Student: The target is a gammaproteobacterial heme-binding protein: MAEQAMAAAEAESRANNWNLTIVIADAEGVPVMVHRMDGASARTFDIAMRKVHVVTETGLSSGEYGRRLQAGEIAEVENGVTFAGGVPIMQNGERIGAITSSGARGIEDEQVSLAGAAAIGS
The starting design is a 72-residue minibinder: MSSFNKELVDLLRELIEKSKSGLTIVFPRDGEPVKIKSPDTLSEAEKKEIAERLRAAELGGLARLAEEAAAQ

The two are predicted to dock like this:
Amino acid sequence: MAEQAMAAAEAESRANNWNLTIVIADAEGVPVMVHRMDGASARTFDIAMRKVHVVTETGLSSGEYGRRLQAGEIAEVENGVTFAGGVPIMQNGERIGAITSSGARGIEDEQVSLAGAAAIGS
Amino acid sequence: MSSFNKELVDLLRELIEKSKSGLTIVFPRDGEPVKIKSPDTLSEAEKKEIAERLRAAELGGLARLAEEAAAQ
Repeated sequence: MAEQAMAAAEAESRANNWNLTIVIADAEGVPVMVHRMDGASARTFDIAMRKVHVVTETGLSSGEYGRRLQAGEIAEVENGVTFAGGVPIMQNGERIGAITSSGARGIEDEQVSLAGAAAIGS
Repeated sequence: MSSFNKELVDLLRELIEKSKSGLTIVFPRDGEPVKIKSPDTLSEAEKKEIAERLRAAELGGLARLAEEAAAQ
């Protein structure tokens, strides 16, 4: 499961020439697999893990969390970030984990994470 | 409440800075050792030491969460 999601996310990133750190975590936010591509800075891991934390605490993508926080609709998550790029992994309607990416623009990071999440299915 | 494990995150950032190249880290759920896959110059002994530190940081975070849950 994690290997399949990671492979799909990496393929999407490579197709677009982005050098990212990609993290897959379980429903409690515990990392399962971390992949740092050549060219991704060390800081990208810190940011990717903070996206995991946001998804775990809120159940929302980090992008949606950021939008709702800006709008005053949700409380700030300590140790979180407002950048897009992290998404919940859903299976049979249940959030089973998160996949997050960092190293490009937030929407580009999210595109990579969504590709990975889609590989796990529905 | 919060599952953010700052010690684990800081250690992983340090490893990524030291590696200078891409790497993959797998955290097995069954208690097996953390696995580091990298084409960089890290020796097997260095990978083993780092894997042990990563597992310890992960376990430390889980123990802290358990203590917080028991206190509530």
Where do they meet?

Tutor: The binder's first strand pairs with target Val32, Val34 and Arg36, while its first helix lies against target Pro31, Ala42, Phe45, Asp46 and Met49. All structures and binding outcomes here are computed predictions, not measurements.

Student: Binder Val9 touches target Phe45 and Met49, binder Val26 touches target Met33, and binder Leu23 pairs with target Arg36. Would Val9→Ile/Leu23→Val/Val26→Thr raise or lower binding?

Tutor: Raise it, by prediction, making this the working design. Ile9 and Val23 keep their partners, Thr26 makes little contact, and binder Ile25 now leans on target Val34. No single mutation can take the credit.

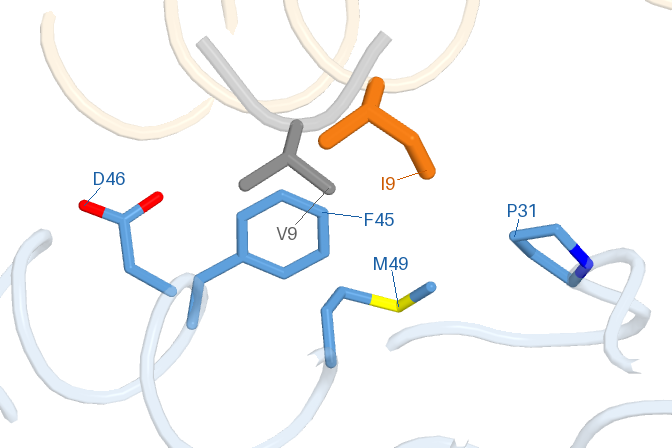
Val9→Ile near target Phe45 and Met49, with the old side chain gray, the new orange and target residues blue. In every panel, a dashed line is a polar contact in that particular model; the discussion ignores those that don't recur across predictions.

Student: Binder Ser21 hydrogen-bonds to target Arg36, Ile25 pairs with target Val34, and Lys37 has no steady contact. Is Ser21→Gly/Ile25→Val/Lys37→Thr worse?

Tutor: No, predicted binding is comparable, so the working design stays. Val25 loses the side-chain contact, but the backbone bonds survive, which may suffice.

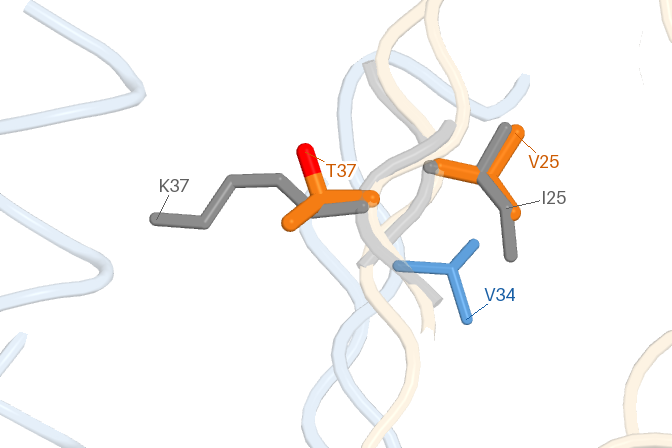
Ile25→Val/Lys37→Thr, shown with target Val34.

Student: Binder Phe4 rests on target His53; Lys35 and Gly60 are off the interface. Would Phe4→Tyr/Lys35→Glu/Gly60→Ala compromise the hold?

Tutor: Unlikely; the modelled hold stays about the same. Tyr4 also reaches target Asn79, without evident benefit.

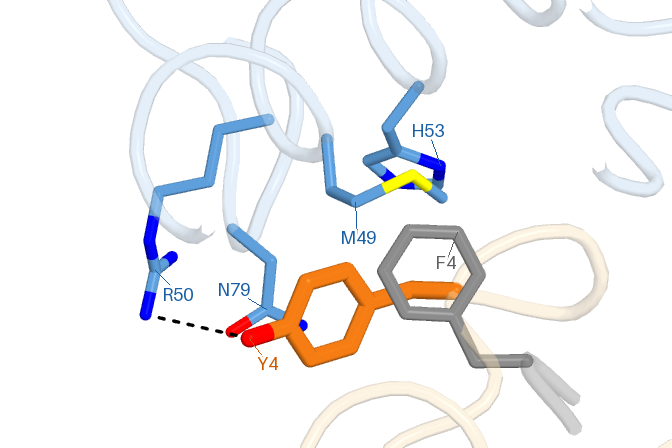
Phe4→Tyr near target His53 and Asn79.

Student: Binder Ser19, in a loop, and Val23 both hydrogen-bond to target Arg36. Would Ser19→Asp/Val23→Trp help or hurt?

Tutor: Hurt, the predictions say. Trp23 lies against target Val34 and Arg36, but binder Ile16, Glu17 and Ile25 each lose a contact. The large ring may crowd its neighbours.

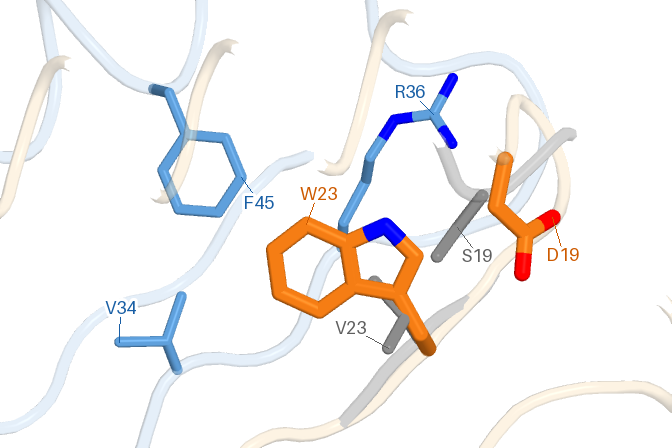
Ser19→Asp/Val23→Trp near target Val34, Arg36 and Phe45.

Student: Binder Ile9 meets target Phe45 and Met49; in the second helix, Leu62 grazes target Val30 and Leu65 has no steady partner. What is the net effect of Ile9→Lys/Leu62→Phe/Leu65→His?

Tutor: Essentially none is predicted. Lys9 keeps both contacts, probably because its long hydrocarbon stem can stand in for isoleucine.

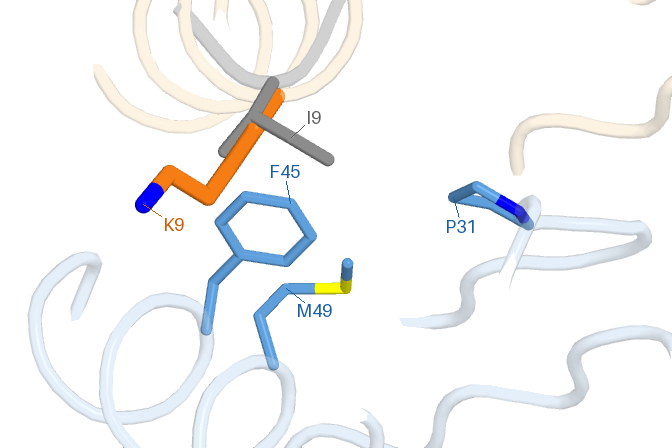
Ile9→Lys near target Phe45 and Met49.

Student: With binder Val23 paired to target Arg36 and Leu65 unengaged, where does Val23→Trp/Leu65→Thr stand?

Tutor: Behind the working design in predicted binding. Trp23 again meets target Val34 while binder Ile25 loses its packing there. The recurrence points to tryptophan's bulk.

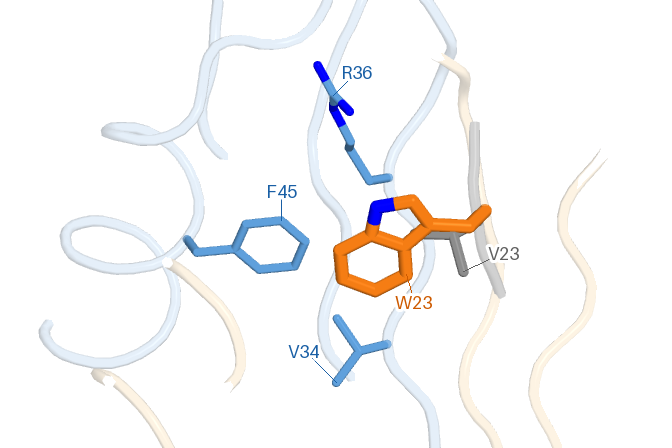
Val23→Trp near target Val34, Arg36 and Phe45.

Student: Binder Leu12 nestles against target Pro31 and Phe45, and Ser21 bonds to target Arg36. Would Leu12→Arg/Ser21→Asn raise or lower binding?

Tutor: Lower it sharply, by prediction. This mutant cannot be placed reliably, so its contacts are unknown. Putting arginine's charge into a nonpolar patch is a plausible cause.

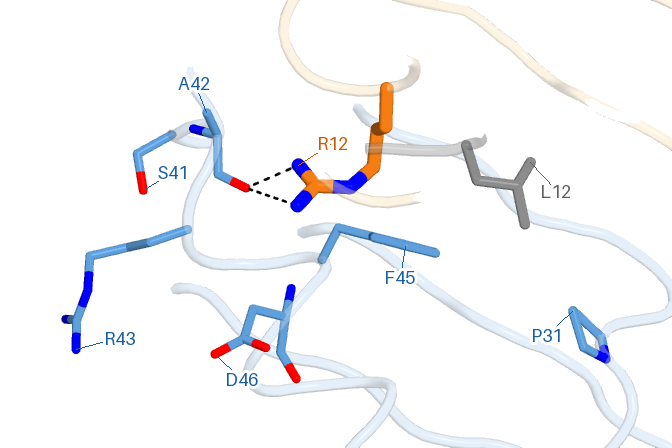
Leu12→Arg, shown with target Pro31 and Phe45.

Student: Binder Leu8, Glu17 and Ile25 touch target Pro31, Ala42 and Val34, respectively. Is Leu8→Lys/Glu17→Lys/Ile25→Leu worse?

Tutor: Yes, it is predicted to be. The binder shifts, Lys8 leaves target Pro31, and Leu25 keeps only its backbone pairing. Binder Asp10 also approaches target Asp46, so repulsion may compound the lost packing.

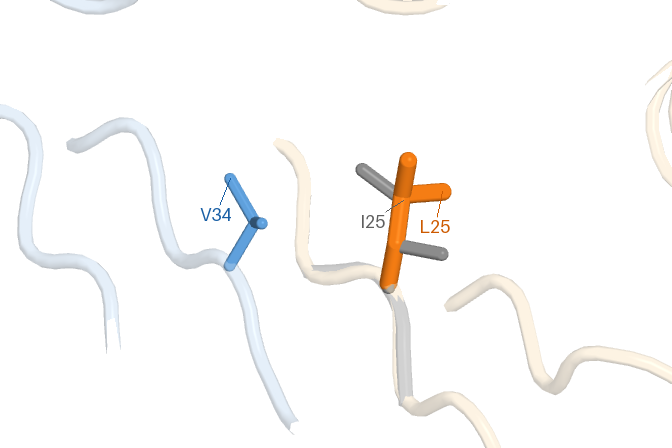
Ile25→Leu beside target Val34.

Student: Binder Thr26 brushes target Val32 and Met33; Ala45 and Glu52 are off the interface. Would Thr26→Val/Ala45→Asp/Glu52→Lys loosen the hold?

Tutor: Unlikely; little change is expected. Val26 regains its packing against target Met33, which apparently adds little.

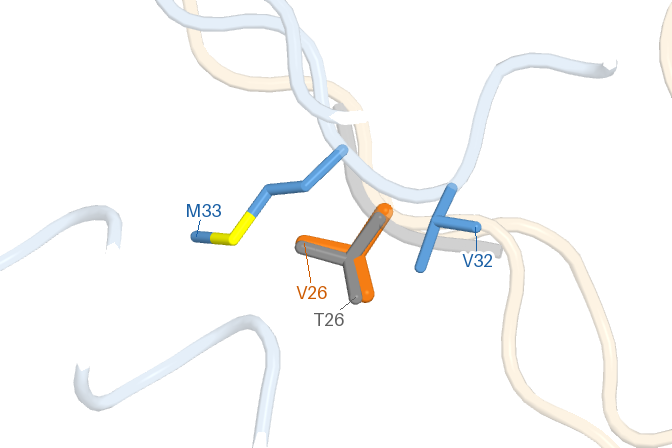
Thr26→Val near target Val32 and Met33.

Student: Binder Gly22, just before the first strand, skims target Arg36, Met37 and Asp38, and Leu62 grazes target Val30. Would Gly22→Leu/Leu62→Phe help or hurt?

Tutor: It is expected to hurt. Leu22 touches target His35 and bonds to target Asp38, while Phe62 rests on target Val30. These added contacts don't explain the loss; perhaps the loop needs glycine's flexibility.

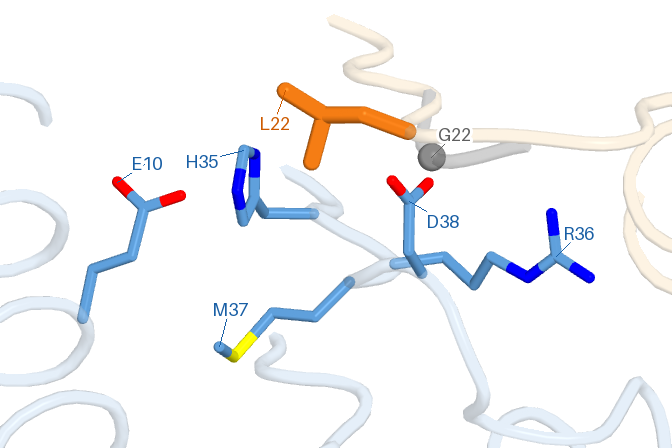
Gly22→Leu near target His35 and Asp38.

Student: Binder Ile25 and Phe27 pair with and lean on target Val34 and Val32, and Phe27 also covers target Pro31. What is the net effect of Ile25→Phe/Phe27→Trp?

Tutor: A large predicted loss, with no trustworthy bound arrangement. The larger side chains may not fit where the strands meet.

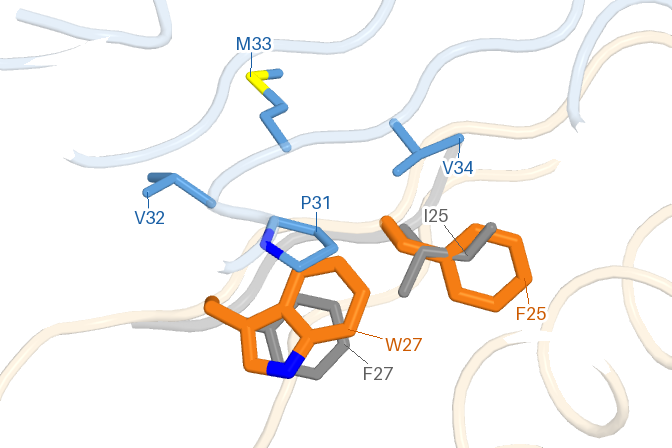
Ile25→Phe/Phe27→Trp, shown with target Pro31, Val32 and Val34.

Student: Binder Val23 and Ile25 pair with target Arg36 and Val34. Where does Val23→Trp/Ile25→Phe stand?

Tutor: Far behind in computed binding. The pairing persists, though binder Ser21 loses its bond to target Arg36. That hardly explains such a drop, but both rings share one face of the strand, so crowding seems likely.

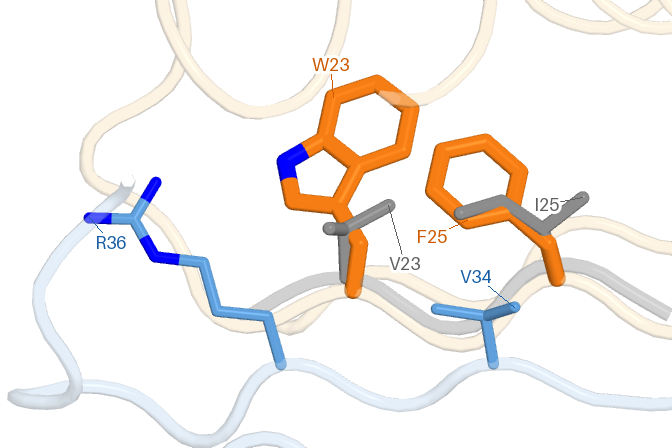
Val23→Trp/Ile25→Phe near target Val34 and Arg36.

Student: Binder Ile16 sits among target Arg36, Ala42 and Phe45, and Glu17 touches that same alanine. Would Ile16→Gln/Glu17→Asp raise or lower binding?

Tutor: Lower it, according to the predictions. Gln16 keeps those neighbours but loses the backbone bond to target Arg36, and Asp17 scarcely reaches the alanine. A polar amide may suit this largely nonpolar niche poorly.

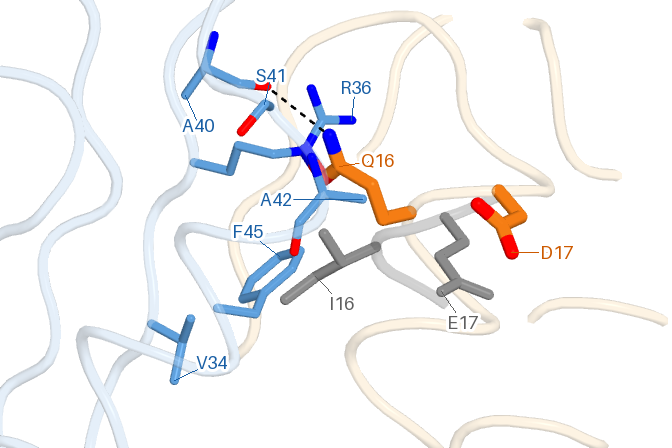
Ile16→Gln/Glu17→Asp near target Arg36, Ala42 and Phe45.

Student: Binder Met1 and Gly60 lack steady contacts, while Ile25 lies against target Val34. Is Met1→Ser/Ile25→Val/Gly60→Ala worse?

Tutor: No, it is predicted to bind better and becomes the working design. Ser1 touches target His53 and forms a backbone hydrogen bond with it; Val25 keeps only its pairing. Val25 and Ala60 each appear in earlier neutral mutants, which suggests Ser1 matters without isolating it.

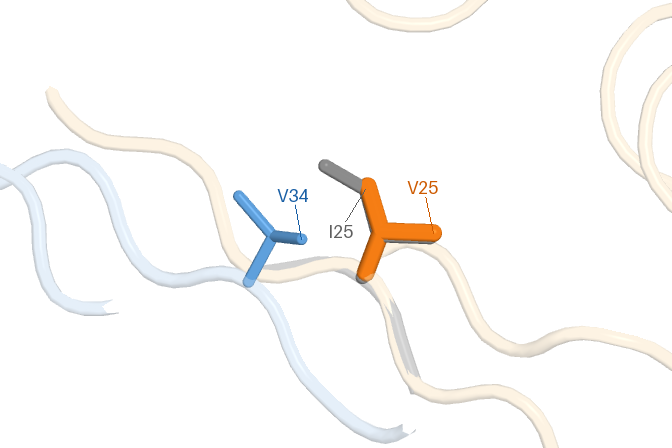
Ile25→Val beside target Val34.

Student: Binder Ser19 bonds to target Arg36, and Lys35, on the second strand, has no steady partner. Would Ser19→Asp/Lys35→Tyr compromise the hold?

Tutor: Yes, the modelled hold weakens. Asp19 gains a salt bridge to that arginine, but binder Ser21 loses its bond there. The ion pair may not repay the disturbance to the loop.

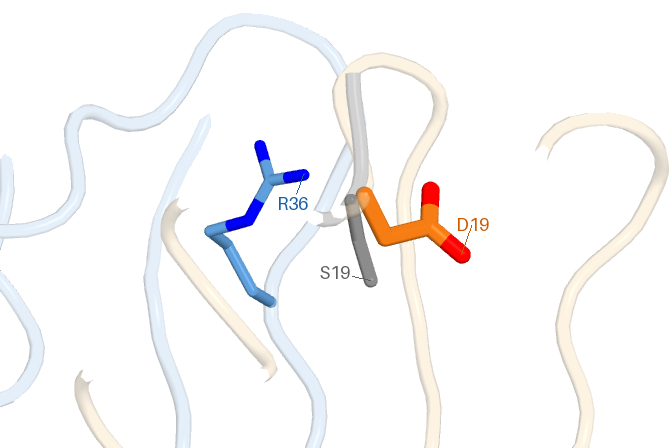
Ser19→Asp beside target Arg36.

Student: Binder Ser21 bonds to target Arg36, and Glu58 brushes target Val30. Would Ser21→Gly/Glu58→His help or hurt?

Tutor: Help, by prediction, and both mutations join the working design. Gly21 gives up that bond, His58 skims target Val30 and Pro31, and binder Val23 gains a backbone bond to target His35. Glycine may let the strand settle, but it also appears in a neutral mutant, so the credit is uncertain.

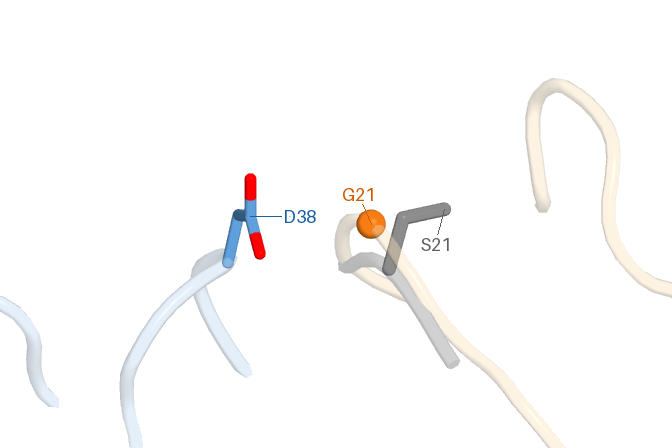
Ser21→Gly near target Asp38.

Student: Binder Leu8 rests on target Pro31, and Ile16 on target Arg36, Ala42 and Phe45. What is the net effect of Leu8→Asn/Ile16→Leu?

Tutor: A net loss in predicted binding. Asn8 lets go of the proline and Leu16 of the alanine, suggesting that nonpolar reach and side-chain shape may both count.

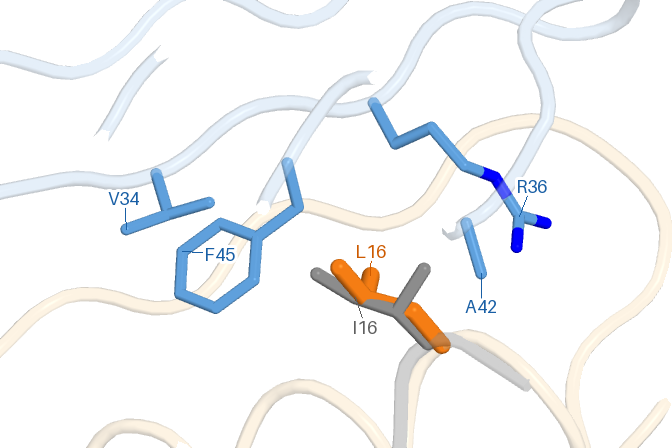
Ile16→Leu near target Arg36, Ala42 and Phe45.

Student: Binder Leu8 and Leu12 cover target Pro31 and Phe45. Where does Leu8→Met/Leu12→Phe stand?

Tutor: Far behind, as modelled. Met8 makes only glancing contact, and although Phe12 adds target Val34, binder Arg13 loses packing and Ile16 its backbone bond. The ring may wedge the helix away.

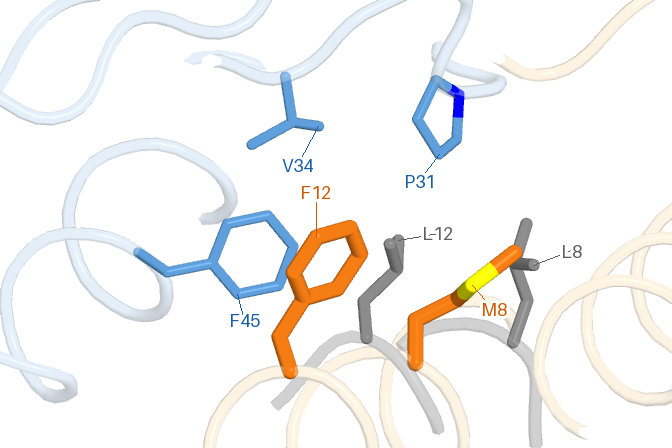
Leu8→Met/Leu12→Phe near target Pro31, Val34 and Phe45.

Student: Binder Arg13 touches target Phe45 and forms a salt bridge with target Asp46; Val23 bonds to target His35 and Arg36. Would Arg13→Glu/Val23→Thr raise or lower binding?

Tutor: Lower it, the predictions indicate. Glu13 brings a negative charge near the aspartate, probably turning attraction into repulsion, and Thr23 loses the histidine bond.

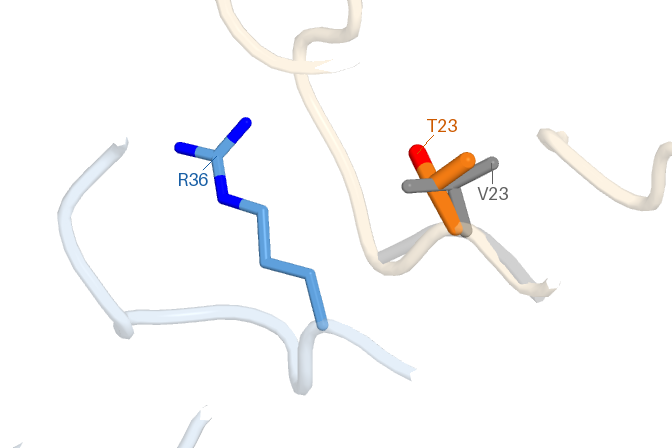
Val23→Thr beside target Arg36.

Student: Which design is best overall?

Tutor: The one carrying Met1→Ser/Val9→Ile/Ser21→Gly/Leu23→Val/Ile25→Val/Val26→Thr/Glu58→His/Gly60→Ala. Its predicted binding is far better than the start's, with a confidently modelled interface in which Ser1 now hydrogen-bonds to target Glu57.
Its sequence is: SSSFNKELIDLLRELIEKSKGGVTVTFPRDGEPVKIKSPDTLSEAEKKEIAERLRAAHLAGLARLAEEAAAQ

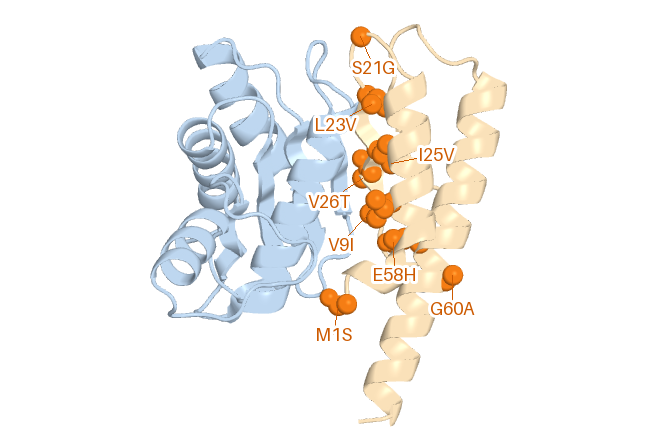
The final complex, with the target pale blue, the binder pale orange and side chains that differ from the start as orange spheres.

Student: What does this target want from a binder?

Tutor: The predictions favor a strand whose positions 23, 25 and 27 pair with target Arg36, Val34 and Val32, using compact nonpolar side chains at the first two and phenylalanine at the third. On the binder's first helix, they favor Leu8, Leu12 and Ile16 over target Pro31, Phe45 and Ala42, with Arg13 facing target Asp46. Glycines before the strand and serine at the N-terminus also appear to suit, while binder positions 9 and 26 seem tolerant.

Because the mutations come in groups, individual roles remain inferences. Still, the predictions argue against large rings at binder positions 12, 23 and 25, polar or charged side chains at 8, 12 and 16, and acids at 13 and 19.